Side-chain replacements in a nanobody against a VOC domain-containing protein

The target, a VOC domain-containing protein: MRFSHTIVYVERVQDSLAFWQRAFGVRPGFVHESGDYGELDTGTTKLAFASHRLAATLFDGSYRETDAARRPIGFEVSFVVDDVQAAYERAVASGAEAFAAPVEHPWGQTVAYVRDGDGTIVALGSEMEGMP

The starting nanobody, numbered sequentially like the target: QVQLQESGGGLVQAGGSLRLSCAAAGRTSSFYAMGWFRQAPGKEREFVGTMNYIFNDIYYADSVKGRFIISRDNAKNTVYLQMNSLKPEDTAVYYCAAYGYDEETKKGVWYWGQGTQVTVSS

Every structure and binding outcome here comes from computation, and none has been measured.

Q: The binder's CDR1 rests S30 against target S34, while Y32 hydrogen-bonds to target D36 and packs against D36, L54 and T57. Is S30->T/Y32->Q predicted to bind better or worse than the starting design, our baseline?

A: Far worse, with no reliable placement on the target. Losing the aromatic ring is a plausible cause, but the two replacements cannot be separated.

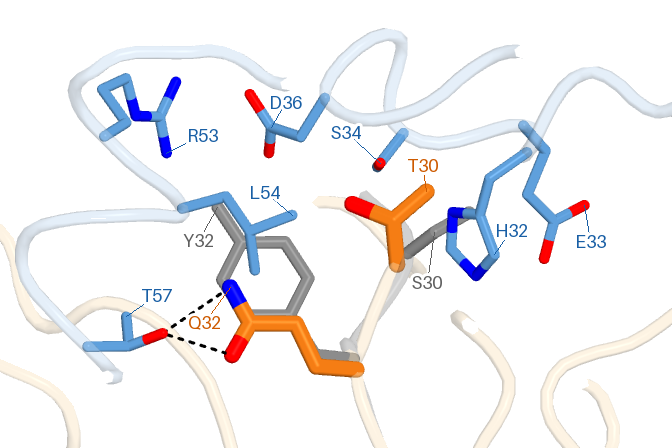
S30->T/Y32->Q near target S34, D36, L54 and T57, with old side chains gray, new ones orange and target residues blue. Only one of the repeated predictions is pictured each time, with dashes for its possible hydrogen bonds; only those that persist from model to model count as bonds in the text.

Q: In the binder's CDR3, Y99 lies against target T57 and hydrogen-bonds to its backbone, and G108 grazes target A56 and T57. Should Y99->P/G108->S count as a predicted gain in binding?

A: No, a large loss, and the docking becomes uncertain. Proline restricts the backbone and serine adds bulk, so either might distort the loop.

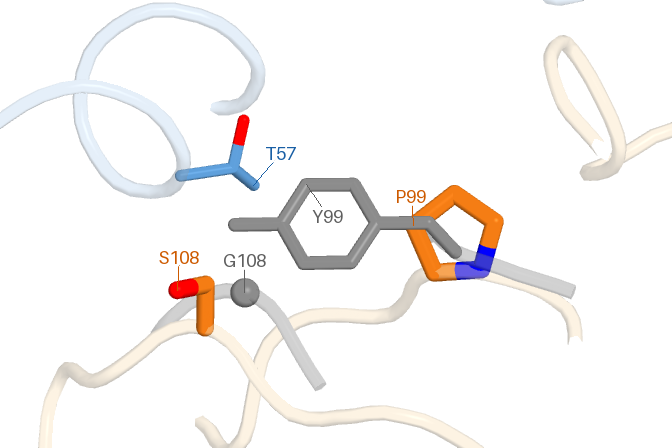
Y99->P/G108->S by target T57, with the variant laid onto the baseline's pose.

Q: Does Y99->G alone, removing the side chain that meets target T57, make a better binder in the model?

A: No, a much worse one, without a dependable pose. Glycine probably leaves a gap and loosens CDR3, though this does not show that only tyrosine will serve.

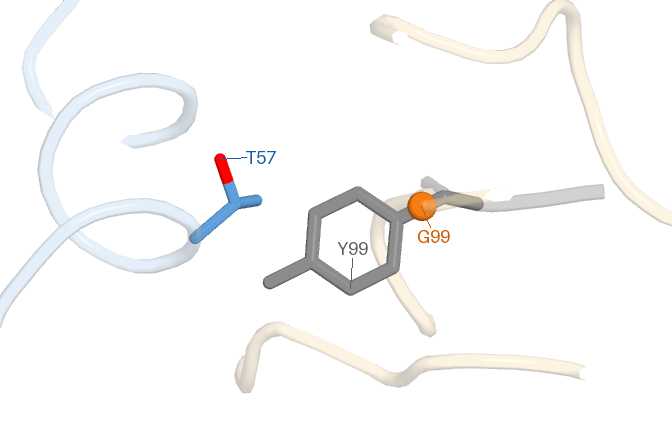
Y99->G beside target T57.

Q: The binder's I54, in CDR2, nestles against target H32, Y37 and L54. What does I54->M/Y99->E, which also replaces the tyrosine at target T57, do to predicted affinity?

A: It reduces it, and no convincing complex emerges. Flexible methionine may fit less snugly, or glutamate's charge may be unwelcome; either could be responsible.

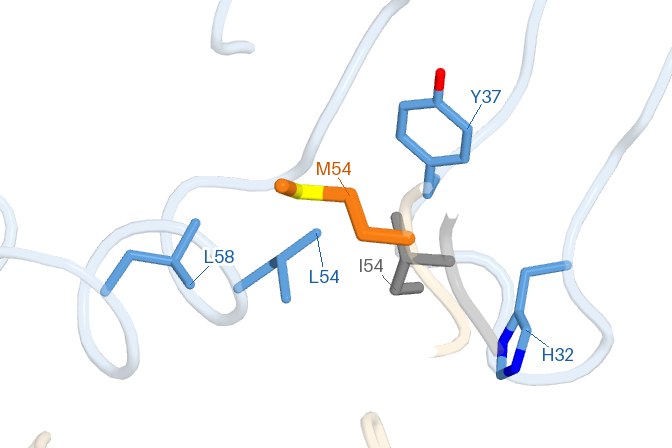
I54->M among target H32, Y37, L54 and L58.

Q: G108->A adds just a methyl group where the binder skims target A56 and T57. Is computed binding increased, decreased or unchanged?

A: Greatly decreased, with no trustworthy pose. Such slight contacts hardly explain this. Perhaps CDR3 needs a backbone shape or a close approach that only glycine allows.

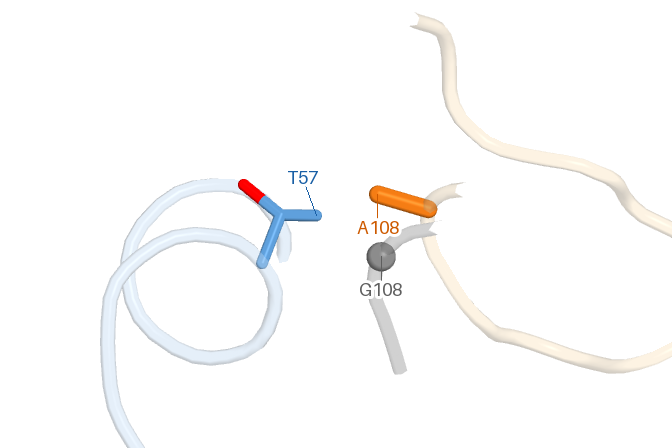
G108->A next to target T57.

Q: I54->L swaps isomers where the binder packs against target H32, Y37 and L54. Would you expect it to help the binder engage?

A: It should hinder engagement severely, and the model finds no settled position for the binder. Both residues are hydrophobic and equal in size, so shape seems to matter, perhaps isoleucine's branching near the backbone.

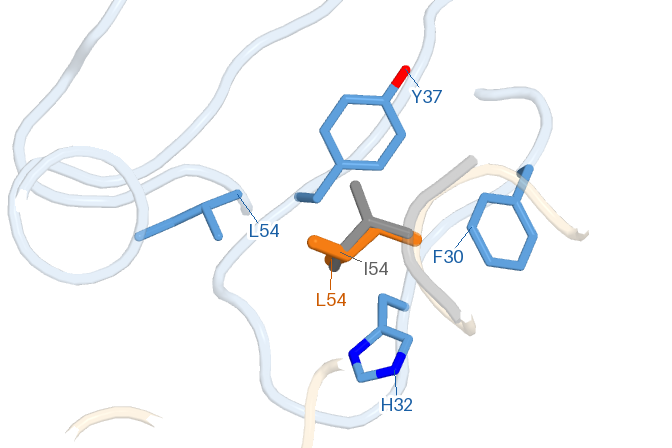
I54->L with target F30, H32, Y37 and L54.

Q: The binder's N56, in CDR2, only brushes target F30. Is N56->R predicted to bind better or worse than the baseline?

A: Better. The arginine packs against F30 and forms a salt bridge with target E39. Its length probably lets it lie along the ring and still deliver a positive charge to the acid. This candidate becomes the baseline.

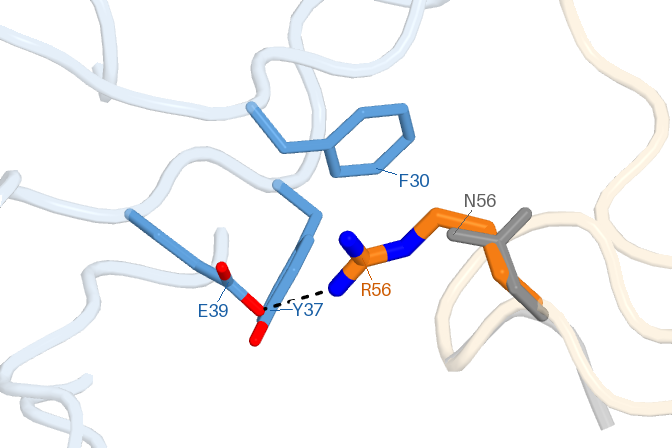
N56->R near target F30, Y37 and E39.

Q: Binder I54 still sits against target H32, Y37 and L54, while Y101 in CDR3 covers the helical target residues R53, A56 and T57. Is I54->D/Y101->W a gain in modelled binding?

A: No, it loses heavily and yields no credible pose. Burying a charge in a largely hydrophobic patch is probably costly, but the larger ring at 101 may also contribute.

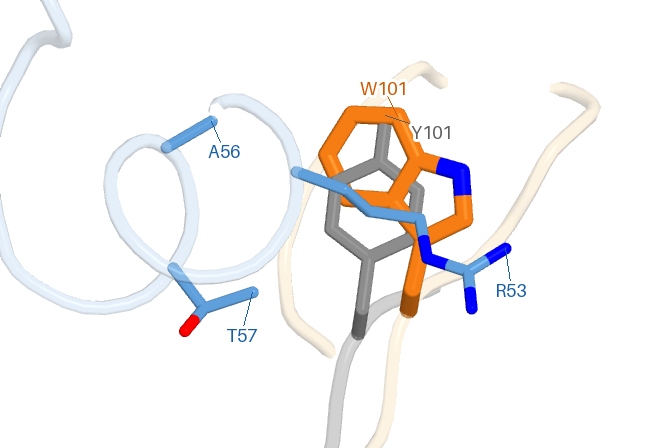
Y101->W beside target R53, A56 and T57.

Q: In the baseline, binder S30 now makes only glancing contact with target S34. Does S30->D improve the binder, as predicted?

A: No, it is about the same. Aspartate settles against S34 but gains no salt bridge, which may explain the indifference. The baseline keeps serine.

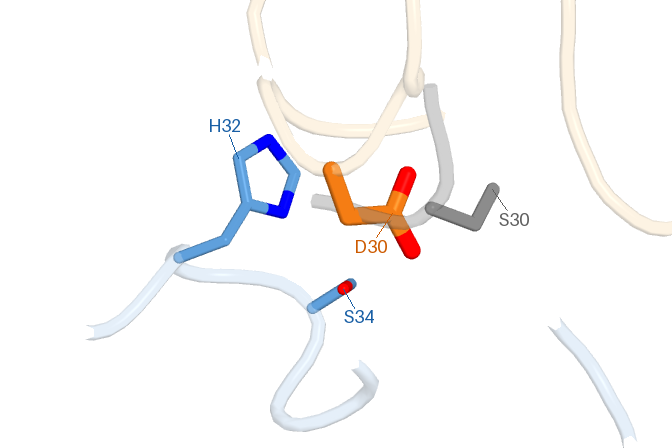
S30->D near target H32 and S34.

Q: Binder Y99 still packs on target T57 and bonds to its backbone, and neighboring G100 scarcely reaches T57. What does Y99->H/G100->M do to computed affinity?

A: It raises it. Both new residues touch T57 only lightly and the hydrogen bond is gone, so the contacts do not explain the gain. The pair might support a favorable CDR3 shape, but neither can take the credit alone. Both join R56 in the baseline.

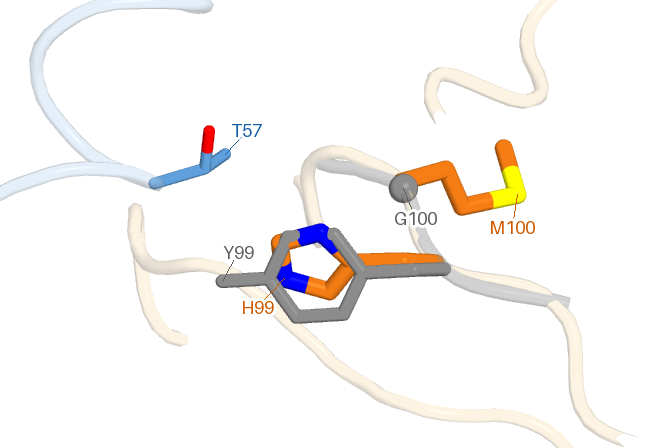
Y99->H/G100->M beside target T57.

Q: Y32->H/I54->G alters the binder's ring at target D36, L54 and T57 and its isoleucine at target H32, Y37 and L54. Is predicted binding increased, decreased or unchanged?

A: Sharply decreased, and the binder cannot be placed with confidence. Histidine has less reach than tyrosine and glycine offers no side chain, so both likely weaken the packing around target L54, in unknown shares.

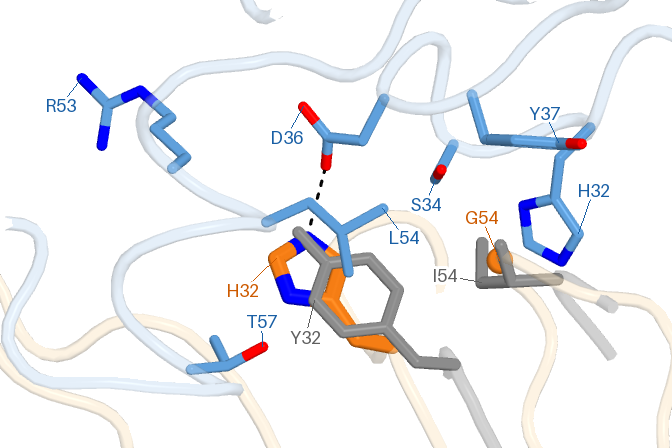
Y32->H/I54->G among target H32, D36, Y37, L54 and T57.

Q: Binder F31 makes a backbone hydrogen bond to target H32, and binder Y32 bonds to target D36 while packing there and on L54 and T57. Would you expect F31->Y/Y32->I to help engagement?

A: No, it should hinder it greatly. I32 keeps the packing on L54 and T57 but loses D36, and Y31 merely grazes target H32. Binder S29 also loses its backbone bond to target S34, although binder H99 moves against T57. Hydrophobic contact apparently cannot make up for CDR1's lost hydrogen bonds.

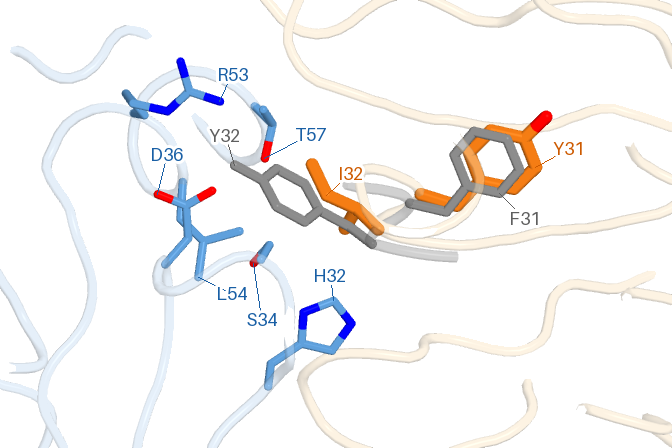
F31->Y/Y32->I near target H32, S34, D36, L54 and T57.

Q: G108->H puts a ring where the binder's glycine just skirts target A56 and T57. Does the model have it binding better or worse than the baseline?

A: Far worse, despite added contacts: binder H108 and H99 pack on T57, and binder F55 on target L58. Meanwhile binder Y101 comes off A56 and T57, and the S29 backbone bond to target S34 disappears. The extra bulk seems to shift the whole binder.

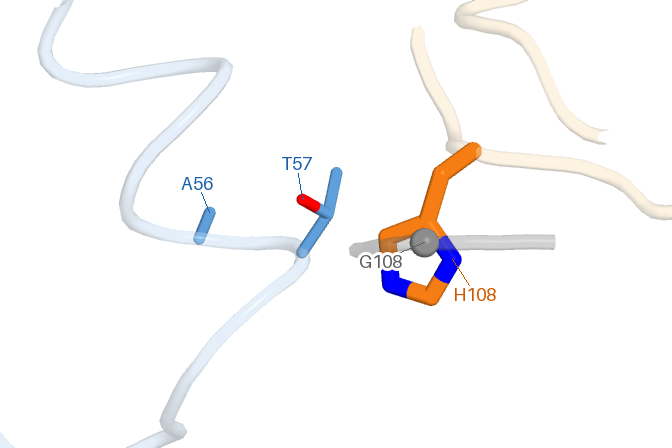
G108->H beside target A56 and T57.

Q: Binder S30 lightly touches target S34, as G108 does target A56 and T57. Should S30->R/G108->D be considered a predicted gain?

A: No, a large loss. R30 only brushes target H32 and S34, while D108 and H99 press on T57. Binder S29 gains a hydrogen bond to target E33 but gives up its backbone bond to S34, and Y101 again leaves A56 and T57. The resemblance to G108->H points toward position 108, without clearing R30.

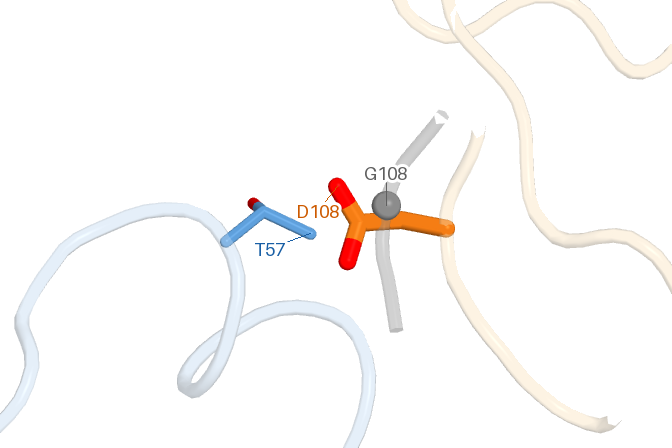
G108->D by target T57, with the baseline binder laid onto the new pose.

Q: Binder Y32 offers a hydrogen bond to target D36 and a ring against D36, L54 and T57. Does Y32->W make a better binder in the prediction?

A: No, a worse one. Tryptophan preserves those interactions and also reaches target R53, and the binder's G108 backbone bonds to T57. Yet binder Y101 loses its packing on A56 and T57, suggesting that the larger ring crowds a neighbor off the helix.

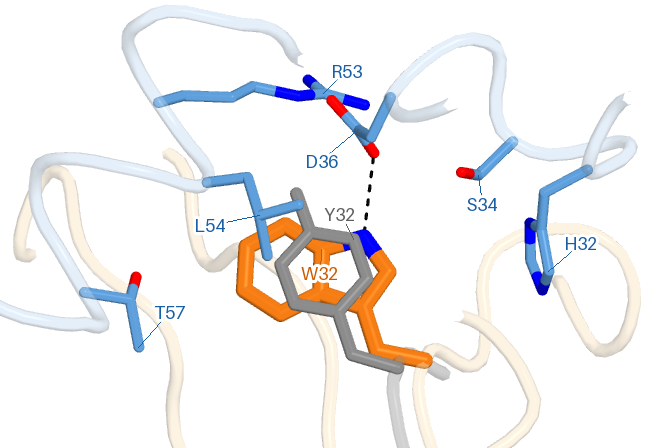
Y32->W among target D36, R53, L54 and T57.

Q: What does G108->Q, a flexible, uncharged side chain in place of the binder's glycine near target A56 and T57, do to modelled affinity?

A: It reduces it sharply. Q108 and H99 pack on T57 and binder F55 on target L58, but Y101's hold on A56 and T57 and the S29 backbone bond to target S34 are lost. Very different side chains now give the same pattern, suggesting there is no room for one.

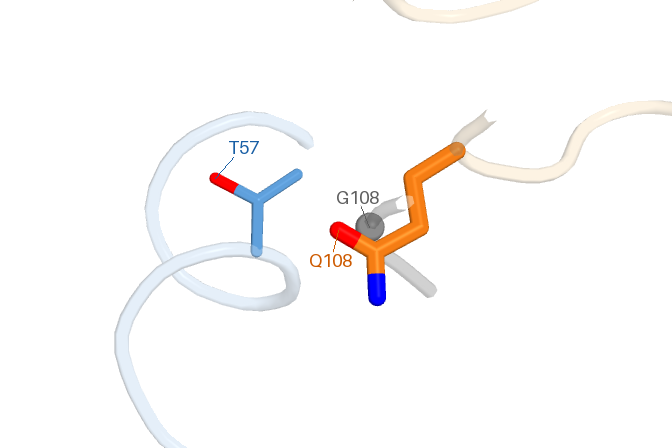
Q108 from G108->Q next to target T57.

Q: Binder R56 lies on target F30 and pairs with E39, while K107 in CDR3 faintly contacts target A56, T57 and D60. With R56->F/K107->A, is predicted binding increased, decreased or unchanged?

A: Decreased. F56 still packs on F30 but cannot form the salt bridge, and A107 no longer reaches D60. New packing of binder F55 on target H5 and binder H99 on T57 does not compensate. The missing bridge is a likely cause, though the lysine's loss may matter too.

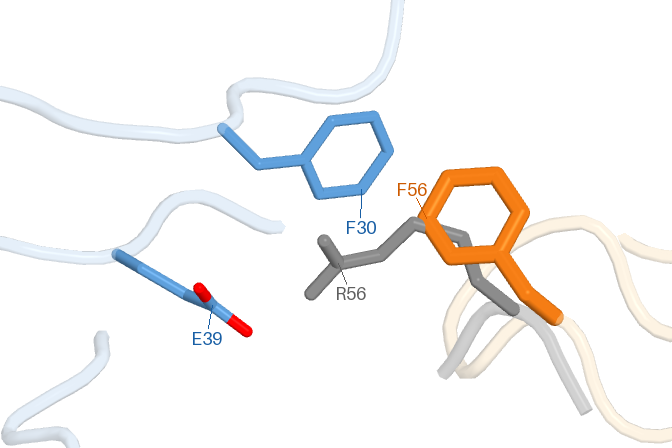
R56->F near target F30 and E39.

The best design overall carries N56->R/Y99->H/G100->M: QVQLQESGGGLVQAGGSLRLSCAAAGRTSSFYAMGWFRQAPGKEREFVGTMNYIFRDIYYADSVKGRFIISRDNAKNTVYLQMNSLKPEDTAVYYCAAHMYDEETKKGVWYWGQGTQVTVSS

It is predicted to bind far better than the start, with moderate confidence in the modelled interface.

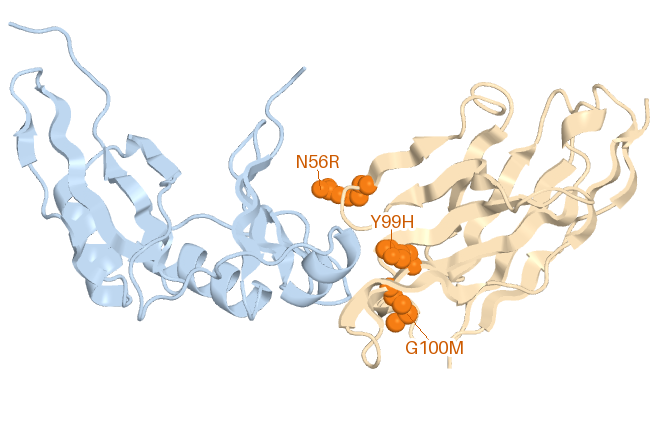
The final complex, with the target pale blue, the binder pale orange and side chains that differ from the start as orange spheres.

What does this target want? The predictions favor a closely fitted hydrophobic patch with polar contacts around it. In the binder's CDR2, that means isoleucine at 54 against target H32, Y37 and L54, and arginine at 56 to span target F30 and E39. Binder F55, on target I7 and Y37, completes the patch but was never varied.

In CDR1, they favor tyrosine at 32, which bonds to target D36 and packs without apparent crowding, along with the backbone bonds from binder S29 and F31 to target S34 and H32. Position 30 accepts serine or aspartate.

In CDR3, they favor Y101 lying across target R53, A56 and T57, the H99/M100 pair, and glycine at 108. The untested E103 supplies a salt bridge to target R53.

They disfavor any side chain tried at 108, glycine at 99, even a close substitute at 54, and removing the positive charge that faces target E39. Above all, they warn against extra contacts that come at the cost of Y101's packing or CDR1's hydrogen bonds.